A surface built mostly of β-strands poses an awkward chemical problem: hydrophobic side chains, hydroxyls, charges and backbone groups lie close together, and a binder must cover the first without stranding the others. Here that surface belonged to archaeal translation initiation factor 5A, and the binder was a nanobody. Nothing was made or tested; all structures and binding effects were computed.

The target sequence: MKQQVEVKELKEGKYVLADDEPCVIKSIQKSKPGKHGSAKARIEAIGIFDGQKRSIISSVSAKTYVPIVERKSAQVLSISSNIAQLMDMETYTTFELTIPEDYKDRVTEGKDITYIEAMGKMKIDLR

The starting nanobody, numbered sequentially rather than by an antibody scheme: QVQLVETGGGLVQPGGSLKLSCAASGSSIEDMIVGWYRQAPGKQRELVATMFNSGKTYSEDSVKGRFTISRDNAKNTVYLQMNSLKPEDTAVYYCNANPPSRGGRQYWGQGTQVTVSS

The two are predicted to dock like this:
Amino acid sequence: MKQQVEVKELKEGKYVLADDEPCVIKSIQKSKPGKHGSAKARIEAIGIFDGQKRSIISSVSAKTYVPIVERKSAQVLSISSNIAQLMDMETYTTFELTIPEDYKDRVTEGKDITYIEAMGKMKIDLR
Amino acid sequence: QVQLVETGGGLVQPGGSLKLSCAASGSSIEDMIVGWYRQAPGKQRELVATMFNSGKTYSEDSVKGRFTISRDNAKNTVYLQMNSLKPEDTAVYYCNANPPSRGGRQYWGQGTQVTVSS
């Protein structure tokens, strides 16, 4: 799911779609080119799921899209190598996610973990 | 679009066996995560067994060693072999097919009753 907003509504630390990819906004620089120009925003963002940098340059009054990002709970049913078999604690549906290296010791069978979901993509996120 | 239909439920004595079938129609479920859930009267629906895209299977502790999930992709069908049945296994059993993309539609069957009683 996504939602249309004006560029001026975007804030650092919040989300934006860039090239249809959910991203975290790292910085927003606003400028007004000359007395008669429209205010512009330069947005630097990093993909939530791919970690790649993206930039958007647009008028502050232009329309853009933000993803609906959900933080969800899942129980770890089993672990195979670096893959966790999970069950969502609200819907009880099951799925698999890769365990990030920096979370390797914090993802154990029988425990609940947090994952994020946006635009049909998911990852484990233990913040 | 997928439709799921469970069959094979019934009344069985403690210690008996049943094999549930879940026939899918409309589209192939080969690439889906498939599972069996059950709901006893007055209780929440709970996971019984699942087979992930990786081929890994999981069974909840109370049925581990007694119930086995399997599938036949040529027949577009999921199975649950239930052995050493106990009265506490009495429930409506539901088949689920969950697509690899979380944005895709989940599919549920209408359920089949399993009753374990002496």
């Amino acid at each position: 799911m996504k939602q249309q907003v004006e560029v001026k509504e975007l804030k650092e630390g919040k989300y934006v779609l860039a090239d249809d990819e959910p991203c975290v906004i790292k910085s927003i620089q606003k400028s007004k080119p000359g007395k008669h120009g429209s205010a512009k925003a330069r947005i630097e963002a990093i993909g939530i799921f791919d970690g790649q940098k993206r930039s958007i340059i647009s008028s502050v009054s232009a329309k853009t899209y933000v993803p609906i990002v959900e933080r969800k709970s899942a129980q770890v049913l089993s672990i195979s190598s670096n893959i966790a078999q999970l069950m969502d604690m609200e819907t009880y549906t099951t799925f698999e996610l890769t365990i990030p290296e920096d979370y390797k010791d914090r993802v154990t069978e029988g425990k609940d973990i947090t994952y994020i979901e946006a635009m049909g993509k998911m990852k484990i996120d233990l913040r | 679009q997928v439709q799921l239909v469970e069959t094979g439920g019934g009344l069985v004595q403690p210690g008996g066996s049943l094999k549930l079938s879940c026939a899918a129609s409309g589209s192939s479920i080969e690439d889906m995560i498939v599972g069996w859930y059950r709901q006893a009267p007055g209780k929440q629906r709970e996971l019984v067994a699942t087979m992930f895209n990786s081929g890994k299977t999981y069974s909840e502790d109370s049925v581990k060693g007694r119930f086995t999930i399997s599938r036949d992709n040529a027949k577009n069908t999921v199975y649950l072999q239930m052995n050493s049945l106990k009265p506490e296994d009495t429930a409506v059993y539901y088949c689920n097919a969950n697509p690899p993309s979380r944005g895709g539609r989940q599919y549920w069957g209408q359920g089949t009753q399993v009753t374990v009683s002496s």

In the starting model, the nanobody's I33 (CDR1) and F52 (CDR2) lay against the target's T94 and F95. Its T50 hydrogen-bonded to the target's T94, N98 to the T94 backbone, and S54 to E96. Framework residues Y37 and L47 met the target's Y92 and M87, respectively, while R102 in CDR3 reached E117. Each trial modified the best design so far, the template. Mutations always refer to the nanobody.

Trial 1 combined F52→N and S54→H in CDR2, and the variant was predicted to bind far worse than the template. F52 had covered the target's Q85, T94, F95 and E96, with S54 bonding to E96 alongside. No reliable pose emerged. Replacing a broad ring with a small amide was plausibly costly, but the two mutations could not be separated.

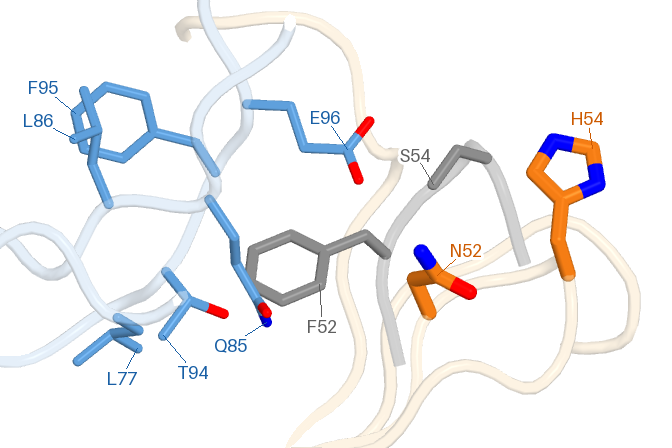
F52→N and S54→H near the target's Q85, T94, F95 and E96, with old side chains gray, new ones orange and target residues blue. In every panel, a dashed line is a polar contact in that particular model; a bond that most other predictions lack is treated as absent in the text.

Trial 2 made R102→Y in CDR3, and the computed affinity hardly departed from the template's. Arginine had formed a salt bridge with the target's E117, hydrogen-bonded to Y115 and touched M122, though close to the like charge of K72. Tyrosine kept only the M122 contact, and the nanobody's K56 left the target's Q85. Perhaps relief from repulsion offset the lost bonds. The template stayed.

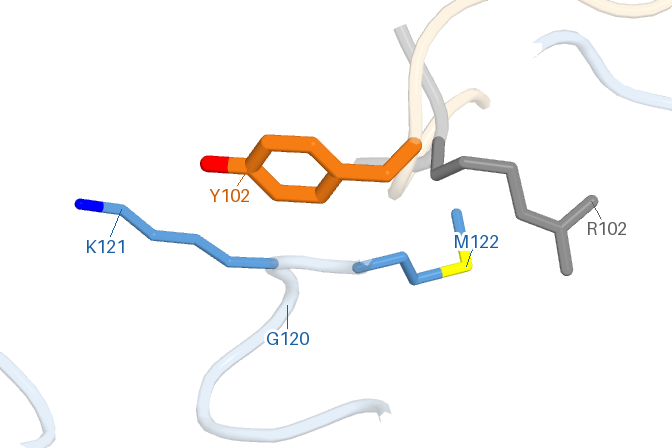
R102→Y beside the target's G120, K121 and M122.

In trial 3, carrying I33→L and R102→N, the binder was impaired in predicted binding. Leucine met the target's E96 instead of T94 and F95, and asparagine rested on L97 and M122 without arginine's polar interactions. The nanobody's W108 gained the target's T93, but F52 lost F95, S54 lost its bond to E96, and K56 lost Q85. Leucine's different branching may have disturbed the packing, although neither mutation was isolated.

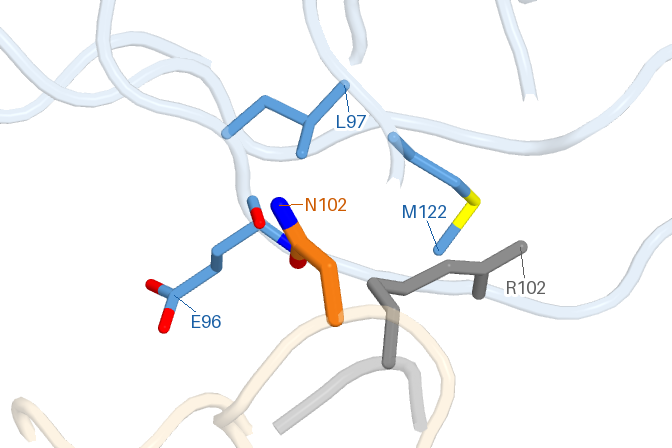
R102→N with the target's E96, L97 and M122.

Trial 4 introduced Y58→I in CDR2, and the modelled interface was likely worse than the template's. Isoleucine lay against the target's L77, as tyrosine had, but the nanobody's S54 lost its hydrogen bond to E96. A hydrophobic contact alone seemed insufficient; the flat ring may also have helped position the loop.

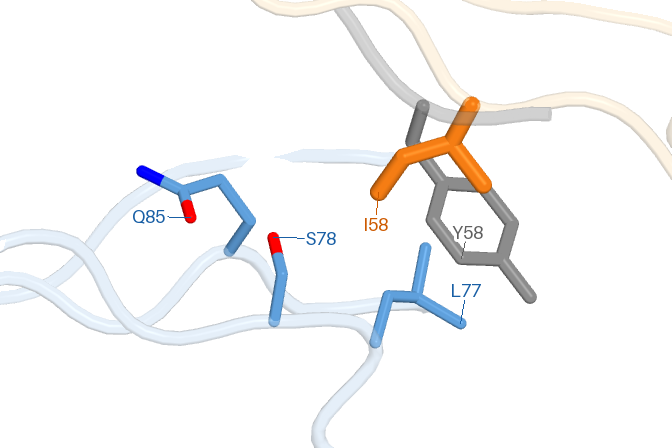
Y58→I with the target's L77, S78 and Q85.

Trial 5 paired S54→Y with N98→L in CDR3, and according to the prediction the variant bound much more weakly. No dependable pose was found. Both original residues had made hydrogen bonds, S54 to the target's E96 and N98 to the T94 backbone. Leucine's side chain cannot make one, and tyrosine is much bulkier than serine, so either could have been responsible.

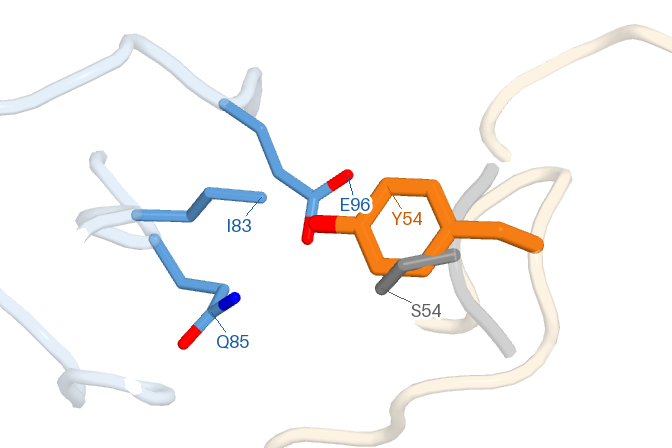
S54→Y near the target's I83, Q85 and E96.

Trial 6 made I33→K, and the expected affinity fell far below the template's. Isoleucine had sat against the target's T94 and F95; with lysine, the complex could not be placed with confidence. I inferred that a long, charged side chain was poorly suited to this packing position, even with the acidic E96 nearby.

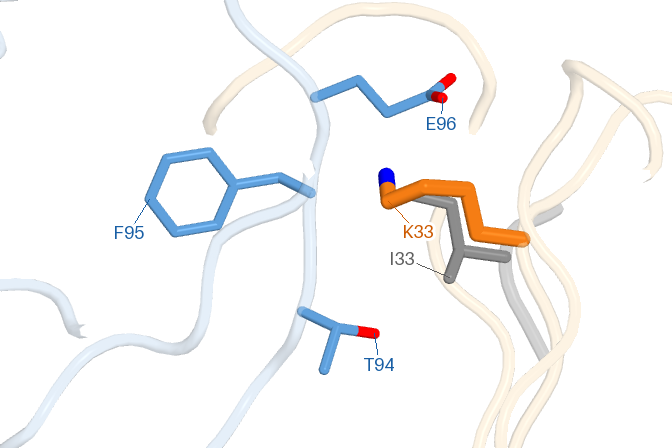
I33→K beside the target's T94, F95 and E96.

With Y58→Q and Q106→E in trial 7, the binder was severely impaired in predicted binding. Y58 had covered the target's L77, whereas Q106 in CDR3 had only grazed T93. There was no trustworthy pose to inspect. Losing the ring seemed the likelier cause, but the added negative charge could not be excluded.

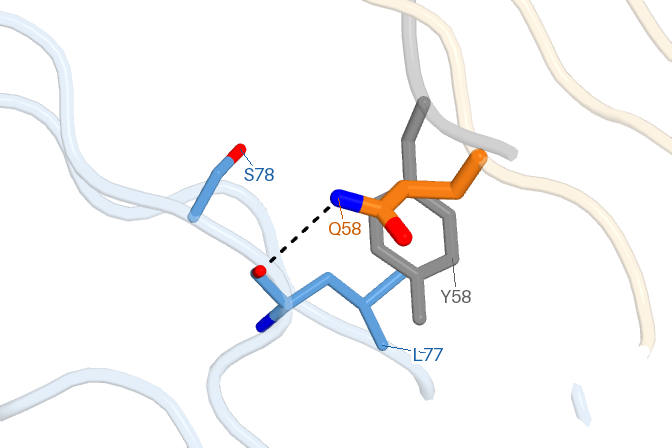
Y58→Q near the target's L77 and S78.

Trial 8 brought together I33→N and F52→W, giving a modelled interface likely far worse than the template's. Asparagine only brushed the target's T94 and F95. Tryptophan kept Q85, T94 and E96 and reached L77, but missed F95. The nanobody's L47 also left T94, and R102 lost its salt bridge to E117. The larger ring may have been unable to compensate for thinner packing at 33, or may itself have been disruptive.

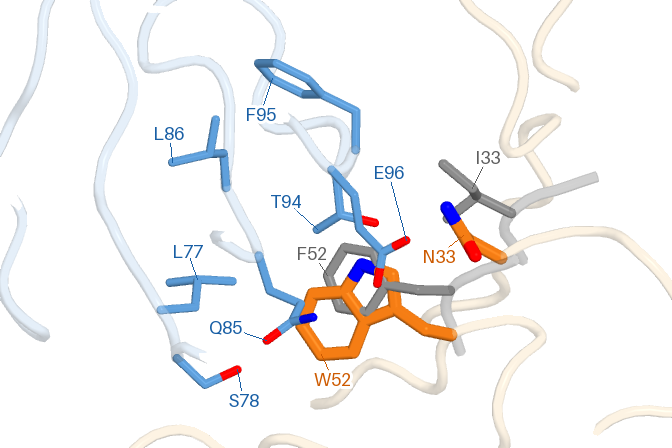
F52→W and I33→N with the target's L77, Q85, T94, F95 and E96.

Trial 9 tested F52→P with Y58→E, and the variant was predicted to bind far less well. Two aromatic rings disappeared, one from the target's Q85, T94, F95 and E96, the other from L77, and no convincing pose remained. Proline constrains the backbone and glutamate is a poor partner for leucine, so both were chemically suspect.

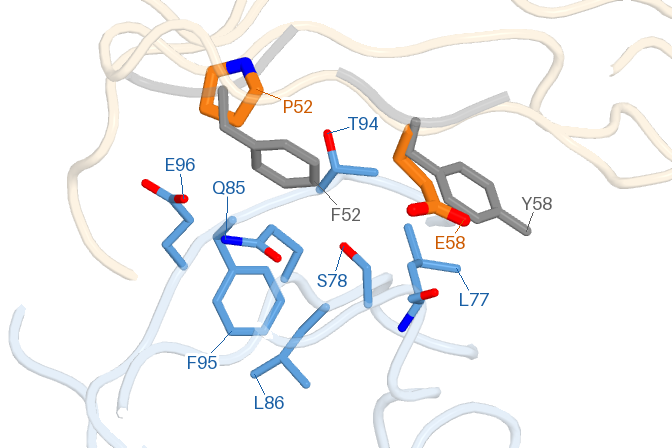
F52→P and Y58→E near the target's L77, Q85, T94 and E96.

Trial 10 combined S54→V and N98→L, and the computed affinity declined steeply. Hydrocarbon replaced the side chains that had bonded to the target's E96 and T94 backbone, and the pose was unresolved. This resembled trial 5, but with N98→L common to both, neither showed what position 54 could tolerate on its own.

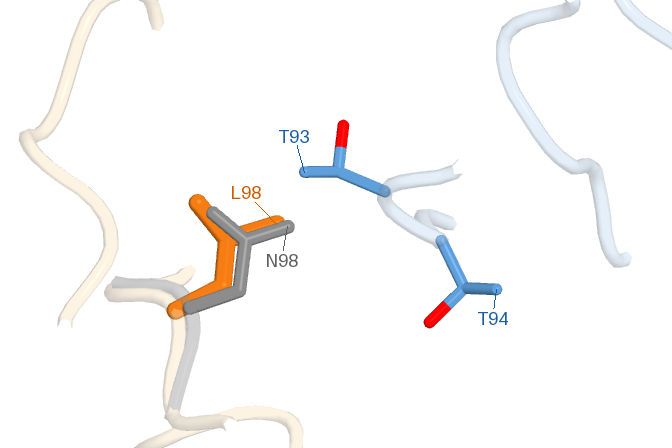
N98→L beside the target's T93 and T94.

Carrying N98→F alone in trial 11, the binder was greatly impaired in predicted binding. Phenylalanine lay against the target's T93 and T94, but the hydrogen bond to the T94 backbone was gone. The nanobody's F52 also lost F95, and K56 lost Q85. Together with the leucine variants, this suggested that covering a backbone polar group was no substitute for bonding to it.

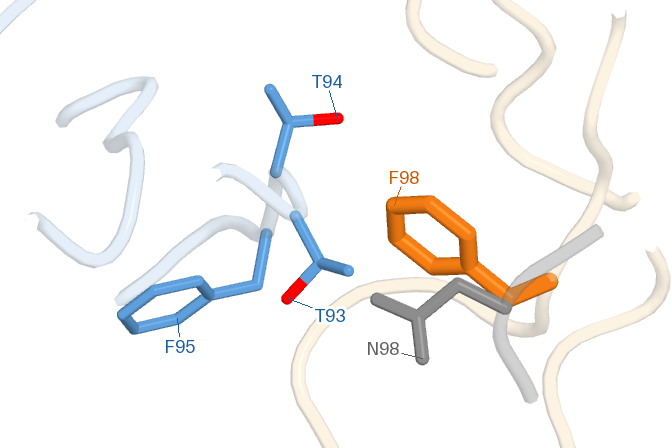
N98→F with the target's T93, T94 and F95.

Trial 12 made F52→D and Q106→R, and the modelled interface was likely much poorer than the template's. No pose was credible. Aspartate removed the ring and would have put a negative charge near the target's E96, a plausible penalty. Q106 had scarcely met T93, but arginine's contribution remained unknown.

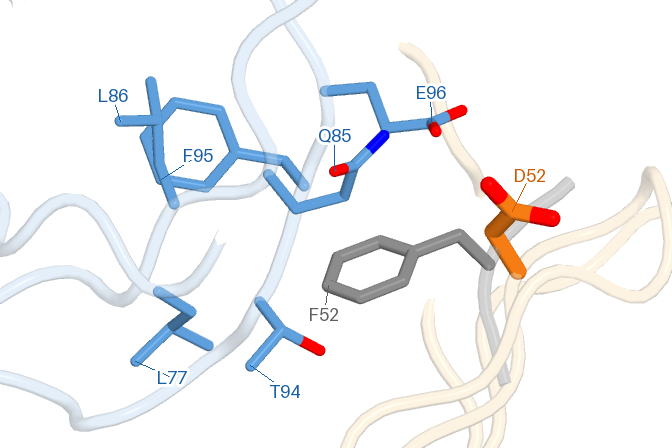
F52→D near the target's Q85, T94, F95 and E96.

Trial 13 introduced S54→D, and according to the prediction the variant bound better than the template. Serine had bonded to the target's E96; aspartate instead bonded to S80 and Q85, whose hydroxyl and amide suit a carboxylate. The nanobody's K56 gained a hydrogen bond to the I79 backbone, and P100 settled against E96 with a backbone-to-backbone bond. These gains apparently outweighed the loss of L47's contact and T50's bond with the target's T94, and of F52's contact with F95. This variant became the template.

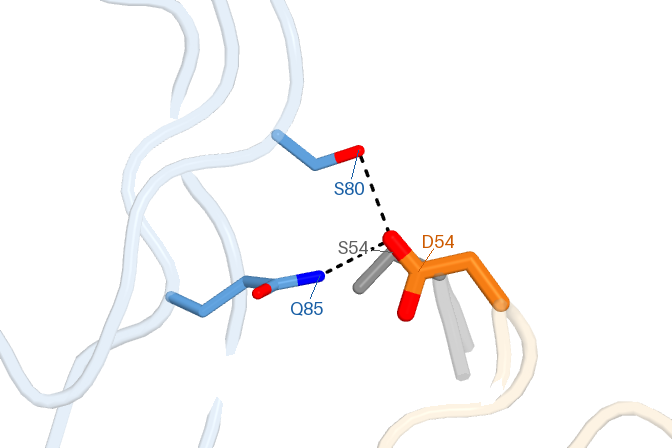
S54→D with the target's S80 and Q85.

Trial 14 added S101→T and R102→Y in CDR3, with little change in expected affinity. S101 had no steady contact, and threonine merely skimmed the target's F95. In this template, R102 formed a salt bridge with D88, bonded to Y115 and touched F95 and M122, still near K72. Tyrosine lost the salt bridge but bonded to K72 and lay against F95, Y115 and M122. The nanobody's Q44 also reached Y92 and the E90 backbone. The exchanges seemed to balance, and neither mutation was retained.

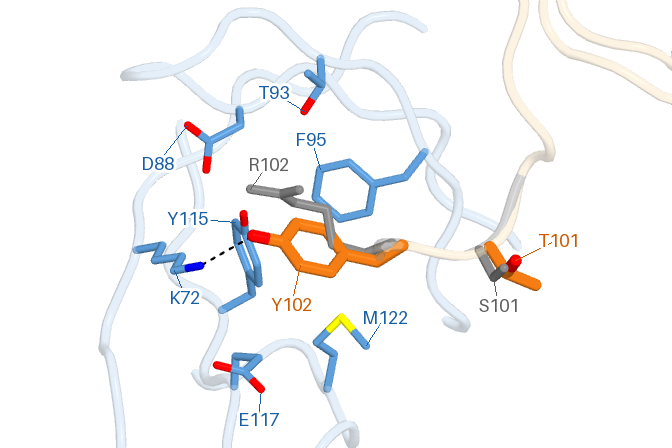
R102→Y and S101→T with the target's K72, D88, F95, Y115 and M122.

Trial 15 revisited Y58→I, now alongside D54, and predicted binding was impaired relative to the template. Contact with the target's L77 again survived. The nanobody's I33 gained E96, Y37 gained T93 and a bond to the T94 backbone, and R102 moved away from K72, but P100 lost its backbone bond to E96. These mixed changes did not readily explain the decline, though tyrosine had now been favored in two backgrounds.

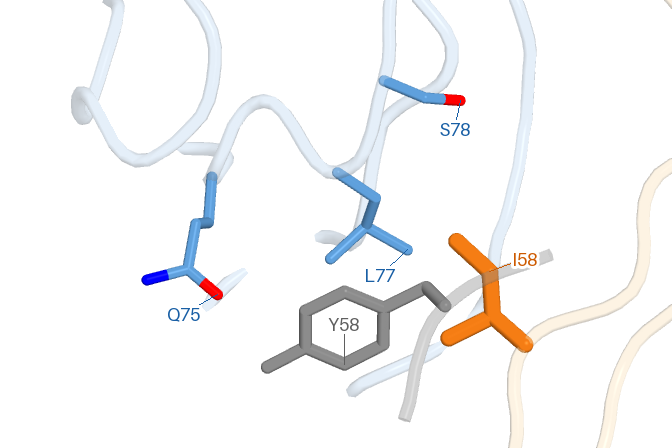
Y58→I near the target's Q75, L77 and S78.

Trial 16 made R102→Q, and the modelled interface was likely about equal to the template's. Glutamine gave up the target's D88, F95 and Y115 but stayed against M122 and bonded to its backbone. The nanobody's G103 gained a backbone bond with G120 and T50 recovered its bond to T94, while P100 lost its packing against E96. Arginine's charge again appeared dispensable, but with no gain, the template stayed.

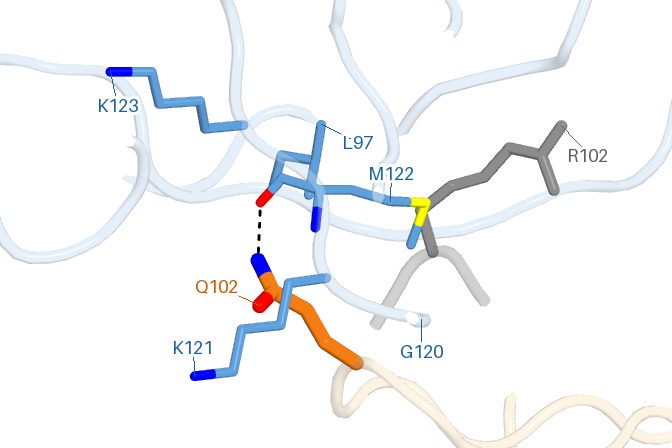
R102→Q beside the target's G120, K121 and M122.

Trial 17 paired I33→V with N53→T in CDR2, and the variant was predicted to bind better than the template. The pose shifted. Valine lay against the target's F95 and E96 rather than T94 and F95. N53 had lacked a steady contact, whereas threonine touched E96 and bonded to it through both backbone and side chain. The nanobody's Y37 left Y92 for T93 and hydrogen bonds to T94, and L47 left M87. A smaller residue at 33 may have let threonine approach, but neither mutation could be credited alone. Both were kept.

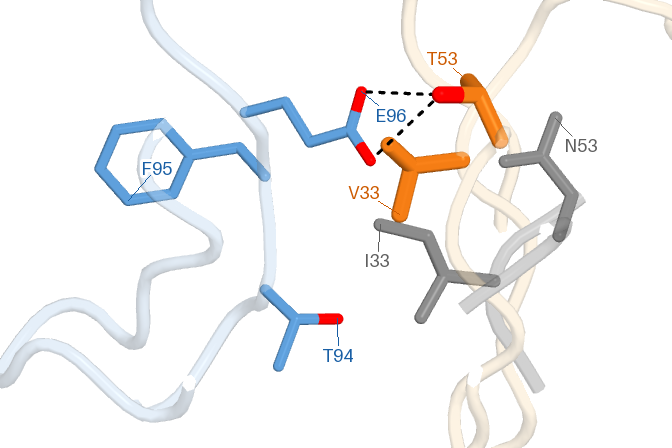
I33→V and N53→T with the target's T94, F95 and E96.

That variant, carrying I33→V, N53→T and S54→D, was the best overall. It was predicted to bind far better than the starting nanobody, with moderate confidence in the modelled interface.

The final sequence: QVQLVETGGGLVQPGGSLKLSCAASGSSIEDMVVGWYRQAPGKQRELVATMFTDGKTYSEDSVKGRFTISRDNAKNTVYLQMNSLKPEDTAVYYCNANPPSRGGRQYWGQGTQVTVSS

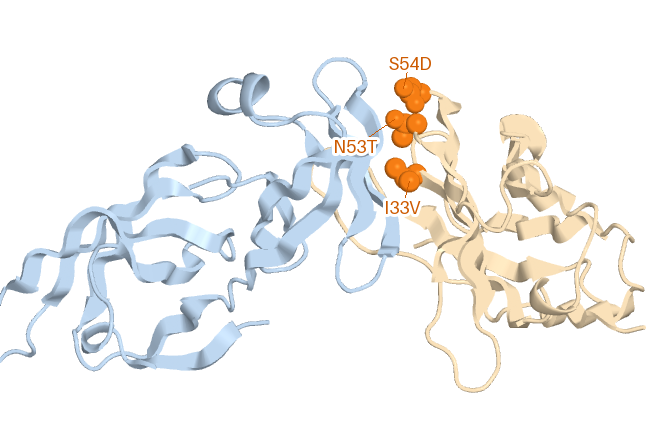
The final complex, with the target pale blue, the nanobody pale orange and side chains that differ from the start as orange spheres.

The predictions favored a binder that combined packing and hydrogen bonding along the target's T93 to E96 strand. That meant a compact, β-branched hydrophobe at nanobody position 33 against F95, with Y37, T50 and N98 bonding to T94. Phenylalanine at 52 covered L77, Q85, T94 and E96; every replacement fared poorly, though always with a second mutation. Tyrosine was preferred at 58, over L77. Threonine at 53, tested only with V33, engaged E96, and aspartate at 54 served S80 and Q85 despite lying near E96's like charge. Farther along, CDR3 met the target's E96, T98, G120 and M122 largely through backbone bonds, and position 102 accepted arginine, tyrosine or glutamine. The predictions argued against lysine at 33, against giving up the rings at 52 and 58, and against a hydrophobe at 98, where the target's backbone appeared to need a polar partner.